The target, an SDR family oxidoreductase from Pseudomonadota: MDGFHANGAHFVRANDDIDIVAIDMDLFDDILAVNARGHALCARHAIPALLRRGGGVMLFTSSGAAYMPDHIRVAYAMSKASIHALMRHIAMHWGHEGIRANVIAPGVIMHPDLEVKAPQLKEWALERVSLNYLGAGADVAATAAMLMSEEGRYITGQVLSIDGGWSMRQ

The starting binder: MDFKEVEFSEDFEEILENLKDDKEELGVEDLREEVKELLEEHKEFYEVLFERLSGLDNPVIVHDGLPVSLNLK

Computed backbone of the complex, before any changes:
Amino acid sequence: MDGFHANGAHFVRANDDIDIVAIDMDLFDDILAVNARGHALCARHAIPALLRRGGGVMLFTSSGAAYMPDHIRVAYAMSKASIHALMRHIAMHWGHEGIRANVIAPGVIMHPDLEVKAPQLKEWALERVSLNYLGAGADVAATAAMLMSEEGRYITGQVLSIDGGWSMRQ
Amino acid sequence: MDFKEVEFSEDFEEILENLKDDKEELGVEDLREEVKELLEEHKEFYEVLFERLSGLDNPVIVHDGLPVSLNLK
Repeated sequence: MDGFHANGAHFVRANDDIDIVAIDMDLFDDILAVNARGHALCARHAIPALLRRGGGVMLFTSSGAAYMPDHIRVAYAMSKASIHALMRHIAMHWGHEGIRANVIAPGVIMHPDLEVKAPQLKEWALERVSLNYLGAGADVAATAAMLMSEEGRYITGQVLSIDGGWSMRQ
Repeated sequence: MDFKEVEFSEDFEEILENLKDDKEELGVEDLREEVKELLEEHKEFYEVLFERLSGLDNPVIVHDGLPVSLNLK
């Protein structure tokens, strides 16, 4: 659990998303259908609405799981990585029509449930970030707001990690 | 802000209506309620975004397979 992403879109057997050898392939298919296809369907229906207004801004929420995978959650990680390809397709294909599209990839984010449900996750994350604290929802929102506003008008097709320096991609 | 009582714009309602059948096939029985629950679960994030992006014309976030438009009433 990375603290920012809800598990609400995928309810069943989240603890059974394990390694690629052991995972039930029906569960694998279900996770990809809910998460990967689910993101594609959102874009499929939102883009015509944006085009009717002469363009617009899309932001996709990914996760560090897309590029820093774990021993478990193989289907989740694949679904998050697929969002990056979807976003780049959108940014390239409709850029001339005035659509910008980007991804944010939050790390472990402080929220009320983190202290209660996963105190070991908080301690584990603090050992891995380069800063000396975990960000809050407001920290993620500040970057999201920049990307979606006129301040971000020249930024499209990008993935931006908001994780206190946990990951550093080249 | 109480996201459980939020009203969505006409444009966002259209997106939700066009998504309805596709999301039901994926097991989402009440798409609007799922979106409201997402907003409440990430309340600090969305409150900041709503405030800073008010007046923008239909920005769309896709979060955990759910769409969110920030033109809330």

The site had three main parts. The binder's first helix lay along target residues A33 to R53. Its first strand paired with the target strand spanning V57 to T61. Its third helix covered a largely nonpolar patch running from target G137 to M148.

All structures and binding outcomes here came from computation, not measurement.

## Candidate 1

The edits were E to K at position 41, L to V at position 49 and I to Y at position 61. This candidate was expected to be a weaker binder than the start. The shorter V49 kept target A141 but lost A144 and A145. Y61 left target M148 for L59, T61 and I104, while K41 traded packing on target A6 for a hydrogen bond to the H5 backbone. The new contacts may not have repaid the lost nonpolar packing.

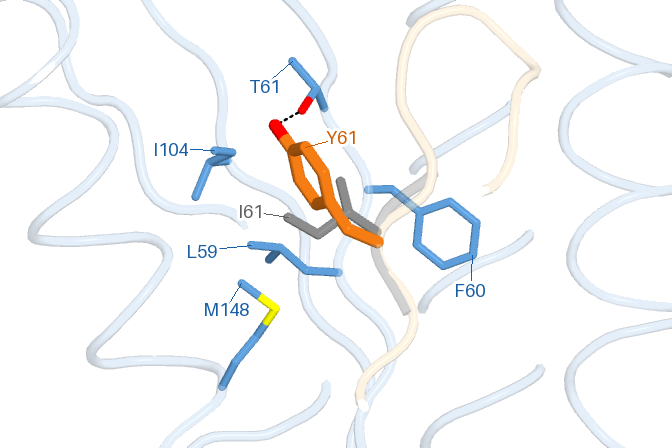
I to Y at position 61 near target L59, T61, I104 and M148, with the old side chain gray, the new one orange and target residues blue. These views use one predicted model apiece and draw its polar contacts as dashes; the discussion ignores those that don't recur across predictions.

## Candidate 2

E became V at position 44, I became L at position 61, and L became Q at position 70. By the model, binding was far less likely. No reliable pose emerged, so the cause stayed unclear. Previously, E44 had rested on target G137 and A138, I61 had packed against target M148, and L70 had grazed it.

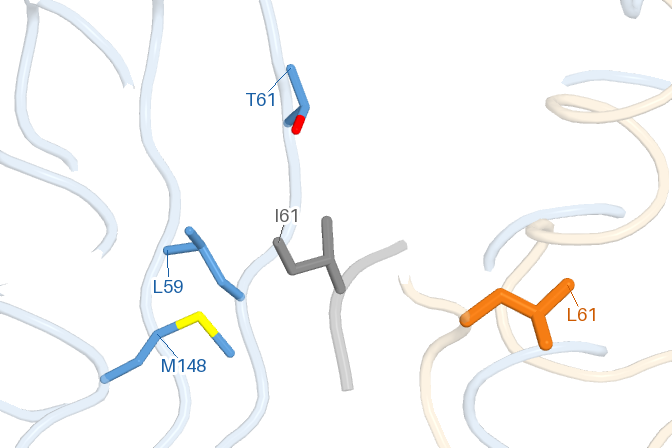
I to L at position 61, overlaid on the earlier pose, with target L59, T61 and M148.

## Candidate 3

This candidate combined H to L at position 42, F to E at position 45 and P to F at position 67. It was expected to be a much weaker binder, and could not be placed with confidence. H42 had contacted target F4 and H5, and P67 target C42. F45 had sat among target F4, V140, A141 and A144, where burying a charge would plausibly be costly.

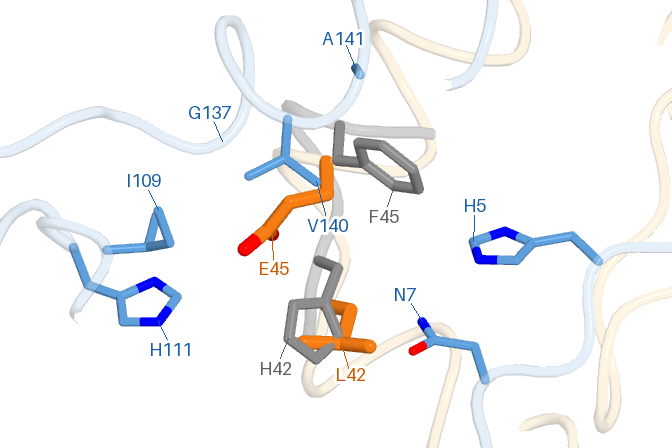
F to E at position 45 and H to L at position 42, with target H5, G137, V140 and A141.

## Candidate 4

The first helix received I to Q at position 15, K to L at position 23 and L to R at position 26. The result was less likely to bind, by the model. Q15 gave up target H45, A46 and A49, and R26 gave up A33, suggesting that these spots suited nonpolar side chains. L23 reached target L41 but lost the hydrogen bond to the G38 backbone. Salt bridges to target R52 and R53 also disappeared.

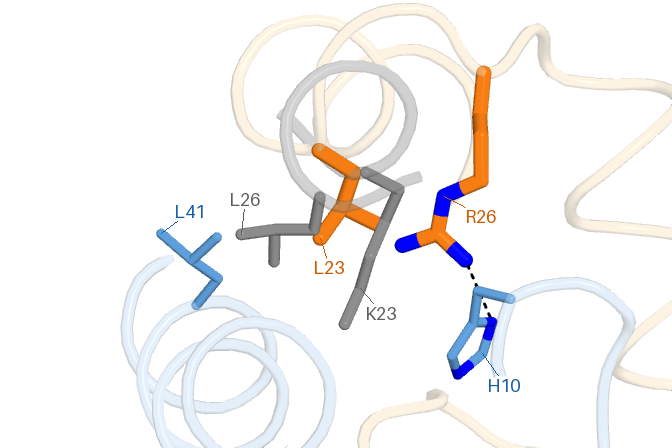
L to R at position 26 and K to L at position 23, with the old binder overlaid on the new pose, near target H10 and L41.

## Candidate 5

The edits were K to S at position 23, L to Q at position 56 and I to M at position 61. A weaker binder was expected. S23 no longer reached the target G38 backbone, and M61 lost target M148, although Q56 settled against target S149. The whole pose shifted, making individual effects hard to separate.

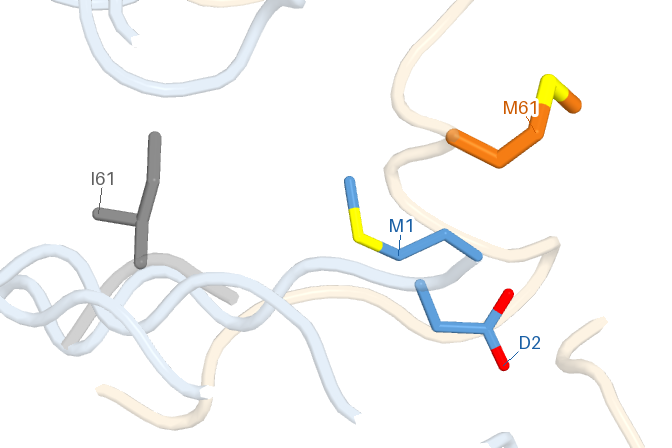
I to M at position 61, with the old binder overlaid on the new pose, near target M1 and D2.

## Candidate 6

Two edits, V to A at position 48 and V to A at position 62, left the design less likely to bind, by the model. A48 lost target A141. A62 kept its backbone pairing but lost target H39 and C42. Both valines had probably filled space that a lone methyl group could not.

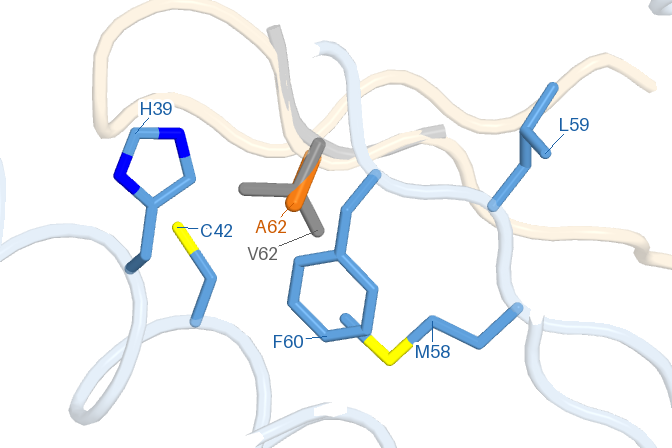
V to A at position 62, with target H39, C42, L59 and F60.

## Candidate 7

E changed to D at position 14, L to Q at position 49, and P to Y at position 67. This candidate was expected to be a far weaker binder. Its pose was too uncertain to read. The edits replaced a salt-bridge partner of target R52 and the proline against target C42, and put a polar amide where leucine had covered target A141, A144 and A145.

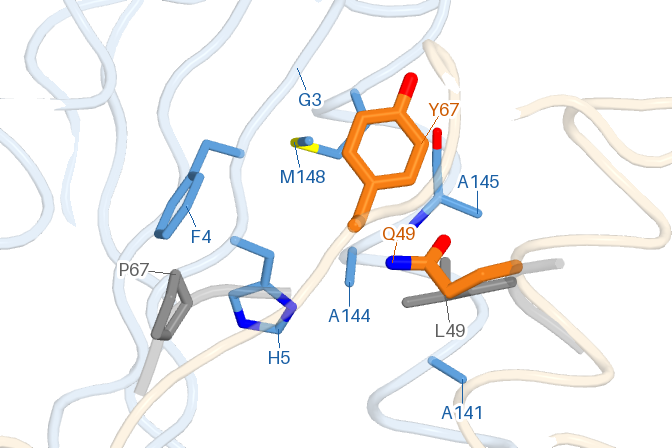
L to Q at position 49 and P to Y at position 67, with target F4, A141, A144 and A145.

## Candidate 8

With L to F at position 53 and D to Y at position 64, the model made binding less likely. F53 kept target A145 and M148 and added S149. Y64 only brushed target H39, whereas D64 had hydrogen-bonded to target H5 and formed a salt bridge with K80. Removing that charge pair was a plausible cost.

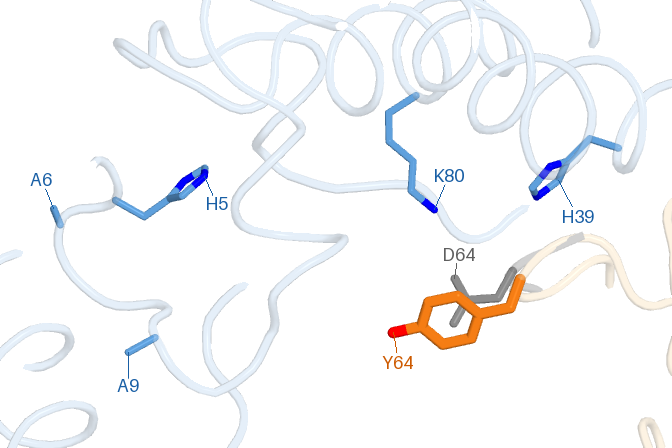
D to Y at position 64, with target H5, H39 and K80.

## Candidate 9

The edits were D to Q at position 22 and H to F at position 42. The candidate was expected to be a weaker binder. Q22 stayed against target L41 but lost the hydrogen bond to H45, which may have preferred a carboxylate. F42 made no lasting contact, and the neighbouring binder F45 lost target F4.

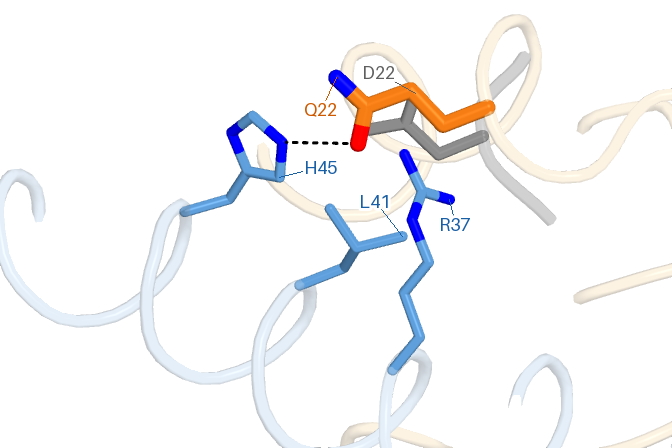
D to Q at position 22, with target R37, L41 and H45.

## Candidate 10

Next came L to R at position 49 and P to A at position 67. By the model, this pair was much less likely to bind. No dependable pose was found. Arginine seemed ill suited to the target's alanine patch, while alanine removed the rigid ring beside target C42. Every substitution at either position had accompanied a setback, but always alongside other edits.

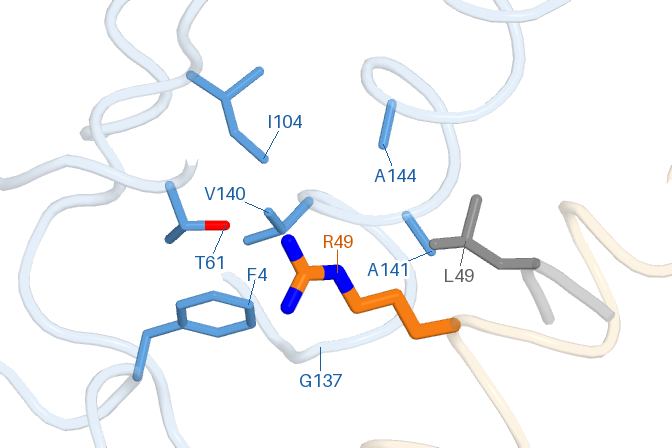
L to R at position 49, overlaid on the earlier pose, with target F4, V140, A141 and A144.

## Candidate 11

D to N at position 22 and G to Y at position 65 gave what was expected to be a much weaker binder. Like Q22 earlier, N22 lost the hydrogen bond to target H45. Y65 kept its backbone bond to target H39 and added packing on V34 and G38, but binder K23 and L26 lost their contacts. The bulky ring may have crowded the first helix.

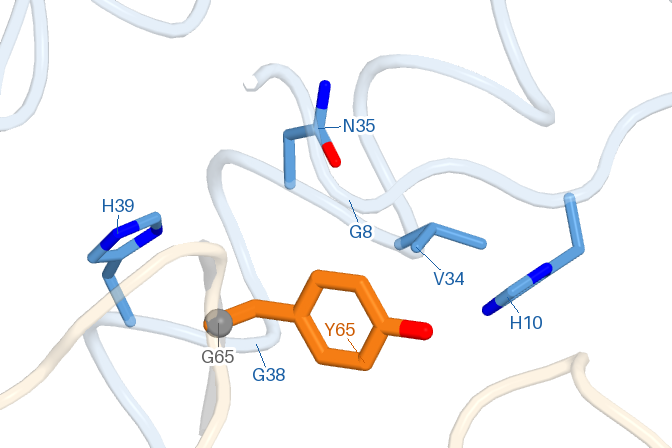
G to Y at position 65, with target V34, G38 and H39.

## Candidate 12

The first strand received P to V at position 59 and V to I at position 60. This candidate was expected to be a stronger binder than the start, and became the running best. V59 packed against target V57 and M148, which proline had only skimmed. I60 preserved the contact with target A46 and the strand pairing, while binder N58 gained a backbone hydrogen bond with target V57. Valine favors strands more than proline does, which may have helped extend the pairing.

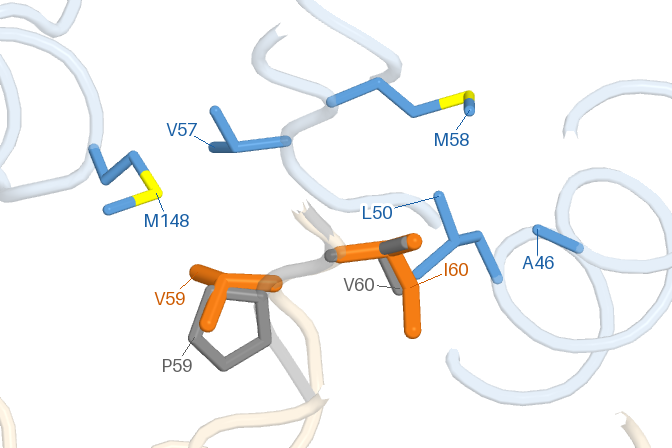
V to I at position 60 and P to V at position 59, with target A46, V57 and M148.

## Candidate 13

Added to candidate 12 were V to I at position 28, H to N at position 42 and S to G at position 54. The design was more likely to bind, by the model, and took over as the running best. The contacts did not explain this. Positions 28 and 54 made no stable target contact before or after, and N42 gave up histidine's packing and hydrogen bond with target F4. Those interactions appeared dispensable.

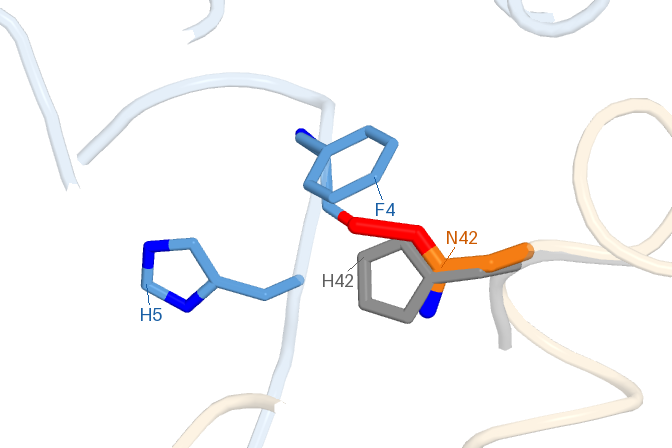
H to N at position 42, with target F4 and H5.

## Candidate 14

The edits were L to F at position 38, L to I at position 53 and I to R at position 60. Against candidate 13, a far weaker binder was expected. F38 lost a faint contact with target A6, and I53 lost target M148. R60 reached target L50 but gave up A46 and the backbone pairing, and brought its charge near target R53. Repulsion and broken pairing probably both contributed.

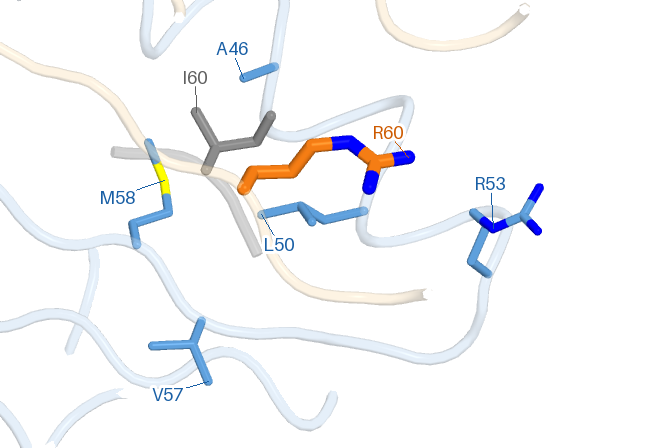
I to R at position 60, with target A46, L50, R53 and V57.

## Candidate 15

Candidate 13 received L to M at position 53, I to M at position 61 and L to M at position 70. Binding became less likely, by the model. All three methionines packed against target M148, but binder L49 lost target A141. The contacts changed little and offered no clear explanation, though methionine's flexibility may have carried a cost.

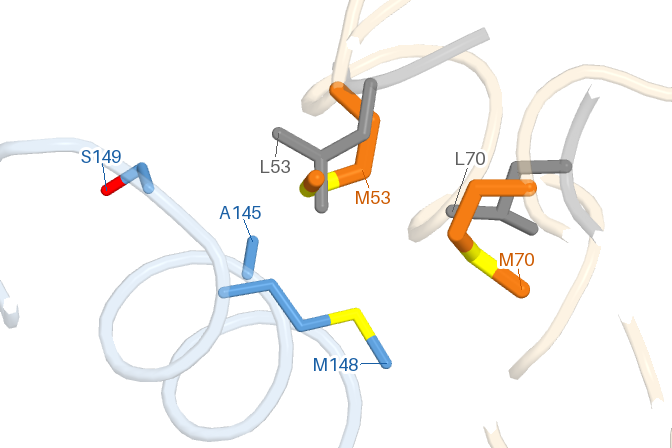
L to M at positions 53 and 70, with target A145, M148 and S149.

## What the predictions favored

The best design was candidate 13: MDFKEVEFSEDFEEILENLKDDKEELGIEDLREEVKELLEENKEFYEVLFERLGGLDNVIIVHDGLPVSLNLK

It carried I28, N42, G54, V59 and I60. It was expected to be a much stronger binder than the start, and its interface was modelled with confidence.

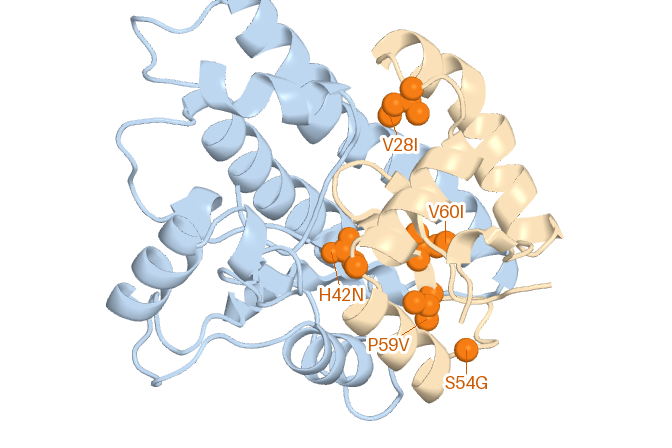
The final complex, with the target pale blue, the binder pale orange and side chains that differ from the start as orange spheres.

Because edits came in groups, preferences at single positions remained inferences. The predictions favored a well-paired strand with branched nonpolar side chains at binder positions 59 to 62, followed by G65 and P67. Over the target's alanine-rich patch and M148, they favored nonpolar F45, V48, L49 and L53. In the first helix, I15, L19 and L26 supplied further packing.

Charges were favored where they had partners: binder D11 and D57 with target R53, D22 with target H45, K23 with the target G38 backbone, and D64 with target K80. The predictions argued against polar or charged residues at binder positions 45 and 49, smaller side chains at 48 and 62, a positive charge at 60, and bulk at 65.